Researcher: The target is a plastocyanin-like domain-containing protein from Rhodococcus, possibly just one domain of it: MTNTEPWAVSIDGGKFRFTNATDERAVMVTLQGVGSDYQDAVPAPVNPGESFAVKITGGAGVRINWTTLPTRHHTWVYTR

The starting binder is an antibody Fv, numbered sequentially along each chain: VH: QVQLQESGAEVMKPGASVKISCKATGYTDDDAIDEWVKQRPGHGLEWIGEIYPITGSTYYNEKFKGKATFTADTSSNTAYMQLSSLTSEDSAVYYCARGDDLDIYWGQGTTLTVSS VL: DIELTQSPATLSVTPGDSVSLSCRASQSVEEYLHWYQQKSHESPRLLIKYASELESGIPSRFSGSGSGTDFTLSINSVETEDFGMYFCQQNAYPPKTFGGGTKLEIK

Predicted structure:
Amino acid sequence: MTNTEPWAVSIDGGKFRFTNATDERAVMVTLQGVGSDYQDAVPAPVNPGESFAVKITGGAGVRINWTTLPTRHHTWVYTR
Amino acid sequence: QVQLQESGAEVMKPGASVKISCKATGYTDDDAIDEWVKQRPGHGLEWIGEIYPITGSTYYNEKFKGKATFTADTSSNTAYMQLSSLTSEDSAVYYCARGDDLDIYWGQGTTLTVSS
Amino acid sequence: DIELTQSPATLSVTPGDSVSLSCRASQSVEEYLHWYQQKSHESPRLLIKYASELESGIPSRFSGSGSGTDFTLSINSVETEDFGMYFCQQNAYPPKTFGGGTKLEIK
Repeated sequence: MTNTEPWAVSIDGGKFRFTNATDERAVMVTLQGVGSDYQDAVPAPVNPGESFAVKITGGAGVRINWTTLPTRHHTWVYTR
Repeated sequence: QVQLQESGAEVMKPGASVKISCKATGYTDDDAIDEWVKQRPGHGLEWIGEIYPITGSTYYNEKFKGKATFTADTSSNTAYMQLSSLTSEDSAVYYCARGDDLDIYWGQGTTLTVSS
Repeated sequence: DIELTQSPATLSVTPGDSVSLSCRASQSVEEYLHWYQQKSHESPRLLIKYASELESGIPSRFSGSGSGTDFTLSINSVETEDFGMYFCQQNAYPPKTFGGGTKLEIK
């Protein structure tokens, strides 16, 4: 059995890079720090296989929230 | 039928804090998202941000980060927005809205007046 | 932030007229645009979701079209209950933003 996480994580020049590992386009992609006031957002849709990079400030990780059509909401936690 | 009932109008002094409630009645989806919107004459409608009640996860419009704080009580189906360090710029009507797979519902609005 | 520009600011019509309201986004929001009606002293009422999907319970004289940056709300044969404010809202990415509104008023 493969436990497929919705985001693949890598390090990119002092930032964390998240790649959409699903087969659905993600919109309204927001990030909230786990145990911090950190907040960020991706200003464009993230298609399958595309990525974004963020500098996570503080906390134990980040929660990523996103929407797929028609209005399915998703959440996922990355722990540092 | 889903209805959102906001708490009543508030008159507050500068520097105070206020907590506005938004209670949902009727059937709602557990995955619904609660949103807050500010409306002032001359400034239109401004999205303050959102909260996912099940996870407590929030996203704030940068303009309101530090001003607004969202919480939710899933046992009472009530969302809350606290506004801190009130100024006259915070005088407005505040709406809550709840979106799910089926529809988007709006509260009746809460009028906040901040006066010295 | 994505800026939504609505035009005209005010539209004066007689009941029975057909009208079109414009919403233009500063960058593509694809189909992630909603239309709202707001009457005086009332909360917003959703009319059209995702650019063109008529909300349940909304009269069929309302329709929406467009994608990307240019969107239109059409009202065929305006009725007296249709007068009020109309706002577009983008939901493609945060912060969600609203247009400045079009006031539909009786001539």

How does it sit?

Modeller: Heavy-chain CDR-H2 lies across the target's strands, around Thr30, Gln32, Gln39 and Asn65, while CDR-H3 reaches target Arg72. The light chain covers the target loops bearing Arg25 to Met28, Pro43 to Pro45 and Leu69 to Thr71. All structures and outcomes here are computed predictions, untested by experiment.

Researcher: Heavy-chain Asp101 forms a salt bridge with target Arg72. Light-chain Tyr32 hydrogen-bonds to target Arg25 and rests against Val27 and Leu69. What's the verdict on heavy-chain D101S + light-chain Y32W?

Modeller: Unfavorable: predicted binding is far weaker, with no reliable pose. Serine gives up the charge and tryptophan may be too bulky, but either could be responsible.

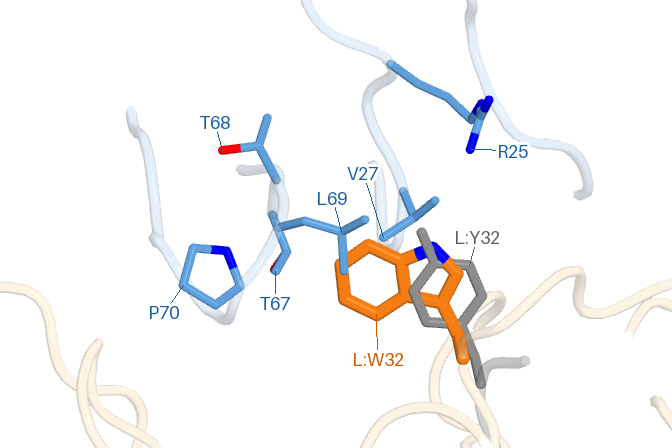
Light-chain Y32W near target Arg25, Val27 and Leu69, with the old side chain gray, the new one orange and target residues blue. These views use one predicted model apiece and draw its polar contacts as dashes; some don't hold up in repeat predictions, and the text doesn't count them.

Researcher: Heavy-chain Gly99 has no consistent contact, and light-chain Ala92 shares a backbone hydrogen bond with target Met28. Would heavy-chain G99Q + light-chain A92L disrupt binding?

Modeller: No, it greatly enhances predicted binding and becomes the baseline. Leu92 keeps that bond and adds contact with target Val27 and Pro45, while Gln99 grazes Thr71 and His73. Covering more nonpolar surface plausibly helps, even though light-chain Glu31 and Tyr32 lose their bonds to target Arg25.

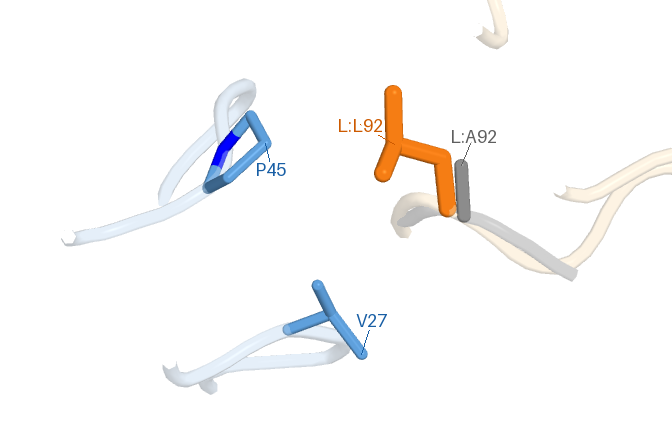
Light-chain A92L with target Val27 and Pro45.

Researcher: Light-chain Tyr32 still touches target Val27 and Leu69. Light-chain Tyr50 lies against target Leu69 and Thr71 and hydrogen-bonds to the Pro70 backbone. Does light-chain Y32F + Y50D bind less well than the baseline?

Modeller: Yes, far less well in the prediction. Phe32 keeps its contacts and adds target Arg25, which regains its salt bridge with light-chain Glu31, but Asp50 has no lasting contact. Losing the ring against that largely nonpolar loop is the likelier cause.

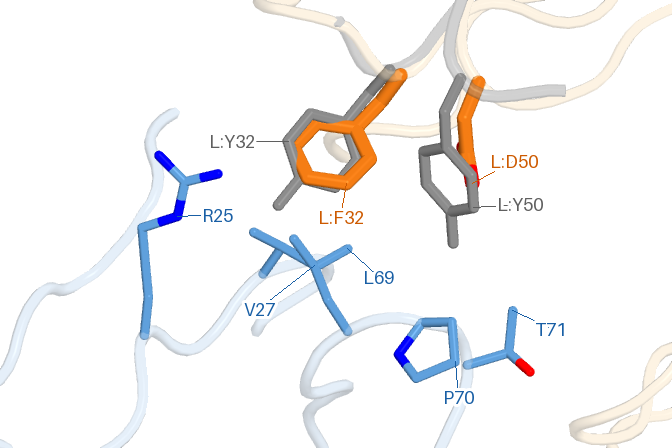
Light-chain Y32F + Y50D with target Arg25, Val27, Leu69, Pro70 and Thr71.

Researcher: Heavy-chain Thr55 leans on target Arg63. Which way, if any, would heavy-chain T55Y + light-chain Y32Q move binding, replacing that threonine and the ring on target Val27 and Leu69?

Modeller: Sharply downward, as modelled, and the pose becomes uncertain. Tyrosine might crowd target Arg63, or polar glutamine might cover the hydrophobic patch poorly.

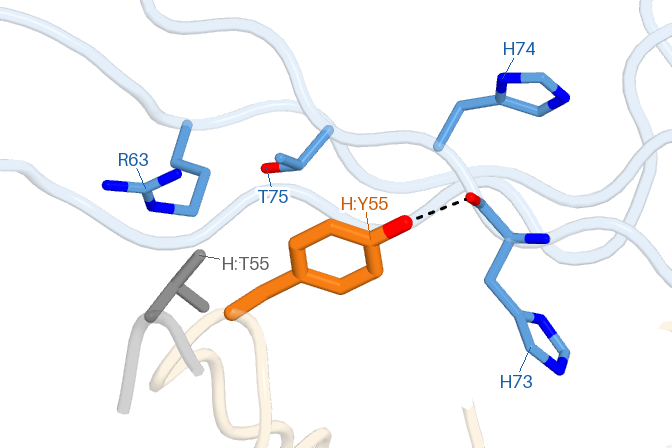
Heavy-chain T55Y near target Arg63, His73 and Thr75.

Researcher: Heavy-chain Asp31 only brushes target His73, and light-chain Lys96 contacts target Met28. What's the verdict on heavy-chain D31G + light-chain K96F?

Modeller: Unfavorable: much weaker predicted binding, without a dependable pose. Phenylalanine ordinarily suits methionine, so the contacts offer no clear explanation. The ring may not fit, or glycine may loosen CDR-H1.

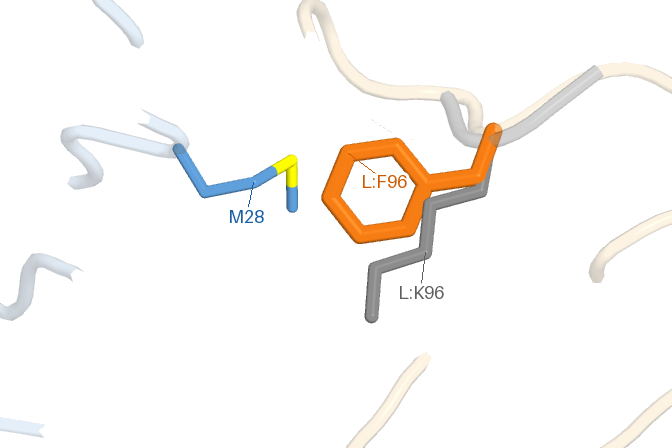
Light-chain K96F beside target Met28, with the variant laid onto the baseline's pose.

Researcher: Heavy-chain Ser57 hydrogen-bonds to target Gln32 and Asn65, while heavy-chain Tyr59 covers target Thr30, Gln39 and Ala41. Would heavy-chain S57V + Y59K disrupt binding?

Modeller: Yes, predicted binding is badly disrupted, and the model finds no convincing placement. Valine has no hydroxyl for those amides and lysine has no flat face for the strands, so both may contribute.

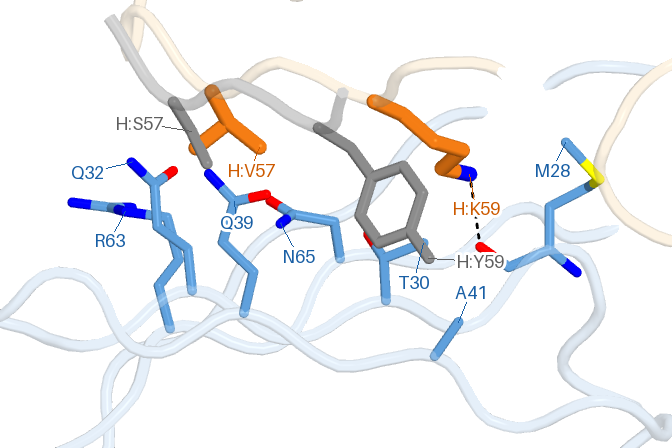
Heavy-chain S57V + Y59K with target Thr30, Gln32, Gln39, Ala41 and Asn65.

Researcher: Heavy-chain Ile33 touches target His73, and light-chain Tyr93 touches target Pro43. Does heavy-chain I33H + light-chain Y93M bind less well?

Modeller: Yes, it is predicted to bind less well. Met93 still meets target Pro43, but His33 loses hold of target His73, which heavy-chain Tyr52 now contacts. That points tentatively to the loss of the aliphatic side chain at heavy-chain 33.

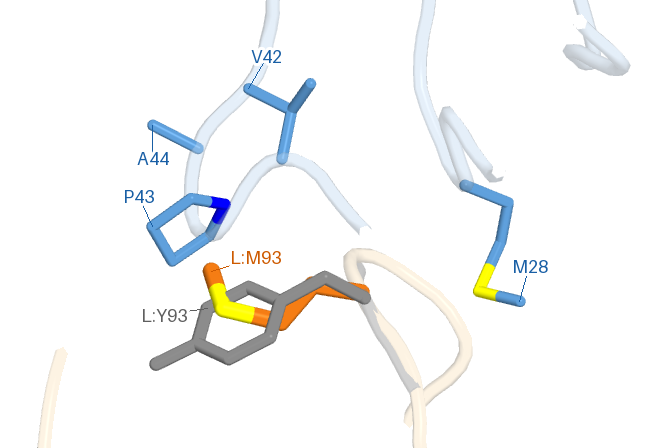
Light-chain Y93M near target Pro43 and Ala44.

Researcher: In the baseline, light-chain Tyr32 sits on target Val27 and Leu69, and Tyr93 on target Pro43. In what direction, if any, would light-chain Y32D + Y93W move binding?

Modeller: Far downward in the prediction, with no trustworthy pose. Placing a charge against valine and leucine is probably costly, although tryptophan's bulk could also matter.

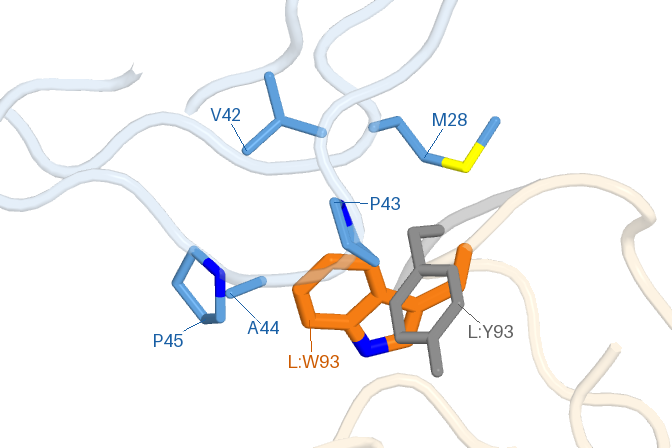
Light-chain Y93W near target Pro43, Ala44 and Pro45, with the variant laid onto the baseline's pose.

Researcher: Heavy-chain Asp101 now makes a backbone hydrogen bond to target Thr71, and light-chain Glu30 forms a salt bridge with target Arg25. What's the verdict on heavy-chain D101E + light-chain E30D?

Modeller: Favorable: predicted binding is stronger, and this is the new baseline. Glu101 lies along target Pro70, Thr71 and Arg72 and restores the Arg72 salt bridge, while Asp30 keeps the one to Arg25. Heavy-chain Gln99 settles against target Thr71, and light-chain Tyr50 trades packing there for a hydrogen bond. Glutamate's extra reach is the likely benefit, though it isn't isolated.

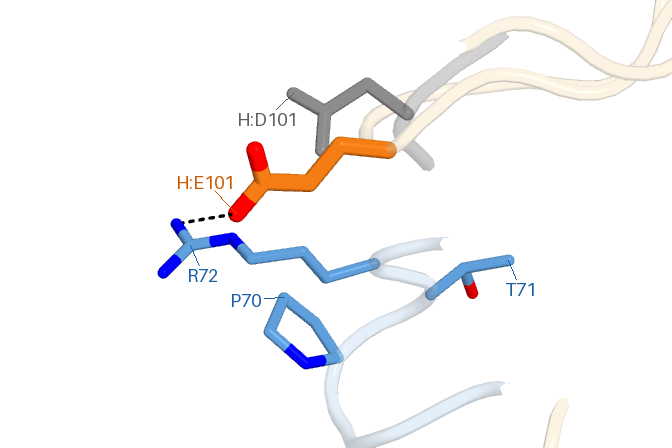
Heavy-chain D101E with target Pro70, Thr71 and Arg72.

Researcher: Heavy-chain Ile33 contacts target His73, and heavy-chain Tyr59 spans target Thr30 and Gln39 to Ala41. Would heavy-chain I33F + Y59R disrupt binding?

Modeller: Yes, severely, by the model's estimate. Phe33 touches target Thr71 and His73. Arg59 turns toward target Met28, Thr30 and Asn65, hydrogen-bonding to Thr67 and the Met28 backbone. But heavy-chain Tyr52, Thr55 and Ser57 lose contact with target Asn65, Arg63 and Gln32 respectively. The new bonds apparently cannot compensate for unsettling CDR-H2.

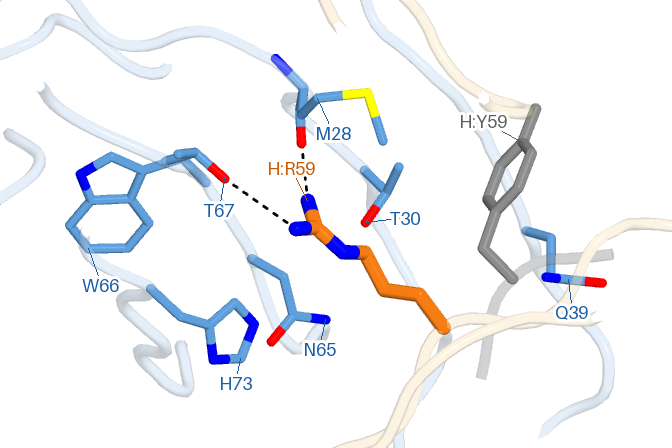
Heavy-chain Y59R with target Met28, Thr30, Gln39, Asn65 and Thr67.

Researcher: Heavy-chain Ile33 remains on target His73. Light-chain Tyr50 rests on target Leu69 and Pro70, hydrogen-bonding to Thr71 and the Pro70 backbone. Does heavy-chain I33V + light-chain Y50F bind less well?

Modeller: No, it is predicted to bind better and takes over as the baseline. Val33 keeps target His73, and Phe50 lies against Leu69, Pro70 and Thr71, suggesting the ring matters more than the hydroxyl. Heavy-chain Trp47, Tyr52 and Asp100 gain contacts with target Met28, His73 and Thr71 respectively, while light-chain Pro94 leaves Thr30. The smaller side chains may allow closer seating.

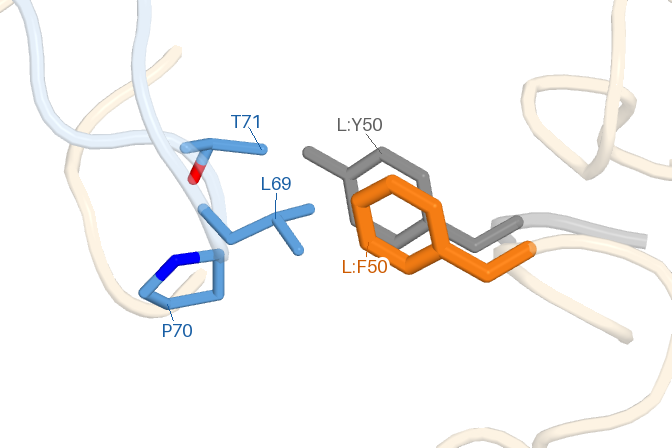
Light-chain Y50F with target Leu69, Pro70 and Thr71.

Researcher: Heavy-chain Asp31 skims target His73, and heavy-chain Ser57 bonds to target Gln32 and Asn65. Which way, if any, would heavy-chain D31Q + S57E move binding?

Modeller: Steeply downward, as computed. Gln31 merely grazes target Arg72 and His73. Glu57 gains a salt bridge with target Arg63 but gives up serine's hydrogen bonds. Heavy-chain Thr55 also loses target Arg63, Thr58 a bond to Gln32, and Gln99 a bond to His73. The bridge seems a poor exchange for that network.

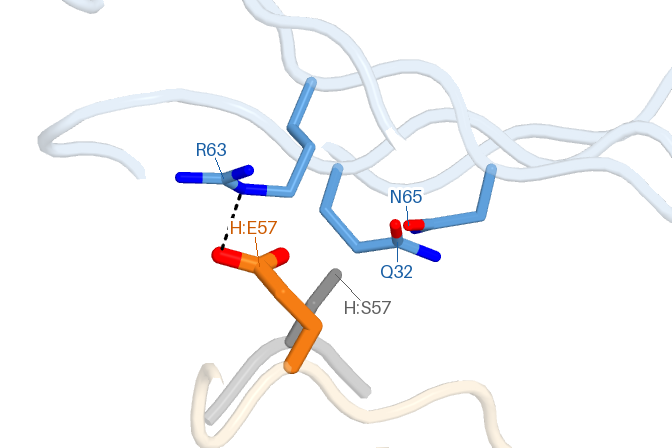
Heavy-chain S57E with target Gln32, Arg63 and Asn65.

Researcher: Heavy-chain Tyr59 covers target Thr30, Gln39 and Ala41, and light-chain Tyr93 covers target Pro43 and Ala44. What's the verdict on heavy-chain Y59F + light-chain Y93F?

Modeller: Indifferent: no real change in predicted binding, so the baseline stays. Both rings keep their contacts, suggesting neither hydroxyl contributes much.

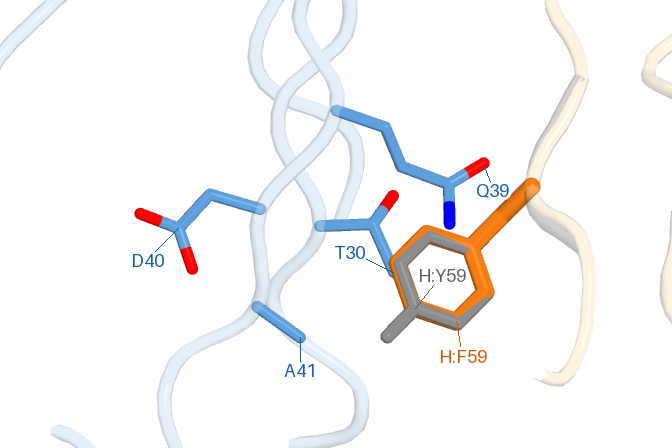
Heavy-chain Y59F with target Thr30, Gln39 and Ala41.

Researcher: Heavy-chain Asp31 is at the fringe by target His73. Light-chain Leu92 touches target Val27 and Pro45 and shares the Met28 backbone bond. Would heavy-chain D31E + light-chain L92K disrupt binding?

Modeller: Yes, predicted binding drops heavily. Glu31 hardly reaches target Arg72 and His73. Lys92 keeps target Pro45 but loses Val27 and the Met28 bond, and brings its positive charge near Arg25. Heavy-chain Trp47 and Glu101 also lose packing. Repulsion and lost nonpolar contact are the probable causes.

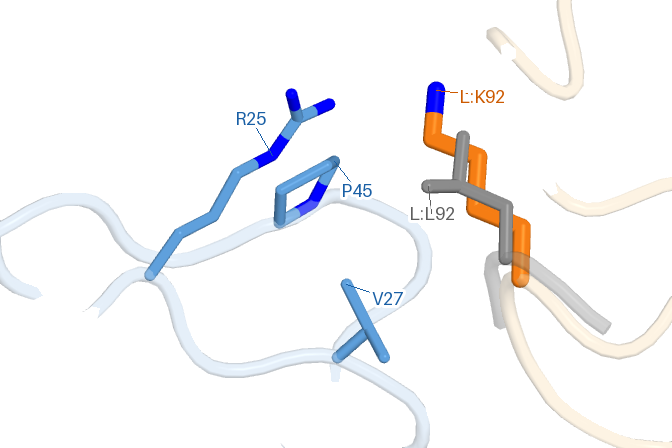
Light-chain L92K with target Arg25, Val27 and Pro45.

Researcher: Heavy-chain Glu50 scarcely contacts target Met28 and Thr30, while light-chain Tyr93 rests on target Pro43 and Ala44. Does heavy-chain E50W + light-chain Y93I bind less well?

Modeller: No, about as well in the prediction, and the baseline is kept. Trp50 meets target Met28 as heavy-chain Trp47 loses it, perhaps an even trade. Ile93 covers target Pro43 to Pro45, and light-chain Pro94 regains target Thr30, without evident benefit.

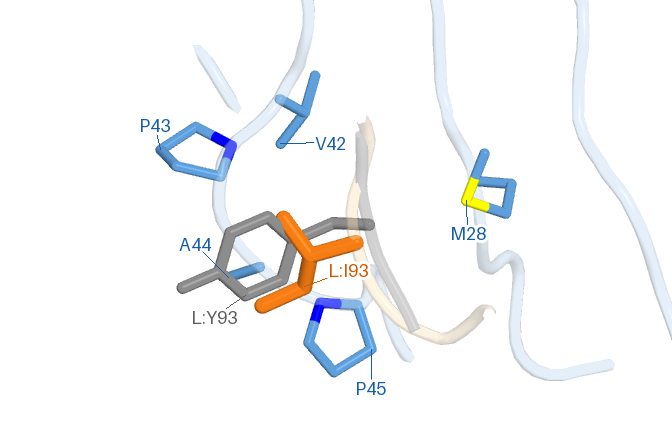
Light-chain Y93I with target Pro43, Ala44 and Pro45.

Researcher: Which design is best overall?

Modeller: The one carrying heavy-chain I33V + G99Q + D101E and light-chain E30D + Y50F + A92L. It has a confidently modelled interface and is predicted to bind far better than the start: VH: QVQLQESGAEVMKPGASVKISCKATGYTDDDAVDEWVKQRPGHGLEWIGEIYPITGSTYYNEKFKGKATFTADTSSNTAYMQLSSLTSEDSAVYYCARQDELDIYWGQGTTLTVSS VL: DIELTQSPATLSVTPGDSVSLSCRASQSVDEYLHWYQQKSHESPRLLIKFASELESGIPSRFSGSGSGTDFTLSINSVETEDFGMYFCQQNLYPPKTFGGGTKLEIK

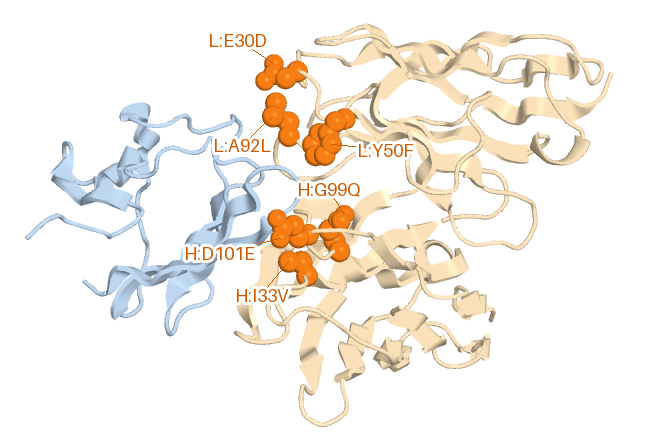
The final complex, target pale blue and binder pale orange, with side chains that differ from the start as orange spheres.

Researcher: What does this target want from a binder?

Modeller: Substitutions came in pairs, so individual roles are inferred. The predictions favor nonpolar cover on the target's loops: light-chain Leu92 on Val27 and Pro45, Tyr32 on Val27 and Leu69, and Phe50 on Leu69 to Thr71. Light-chain 93 tolerates tyrosine, phenylalanine or isoleucine. They also favor acids that reach the target's arginines, heavy-chain Glu101 for Arg72 and light-chain Asp30 for Arg25.

On the target's strands, they favor small, hydrogen-bonding heavy-chain Ser57 with Thr58 at Gln32, an aromatic ring at heavy-chain 59, and heavy-chain Val33 and Gln99 by His73.

They argue against charges at light-chain 32, 50 and 92 or heavy-chain 57 and 59, and against larger rings at heavy-chain 33. Every variant altering light-chain Tyr32 or Lys96, or heavy-chain Asp31 or Thr55, fares far worse in the model, so those are safest kept. Above all, the predictions disfavor gaining a new bond at the expense of the CDR-H2 network.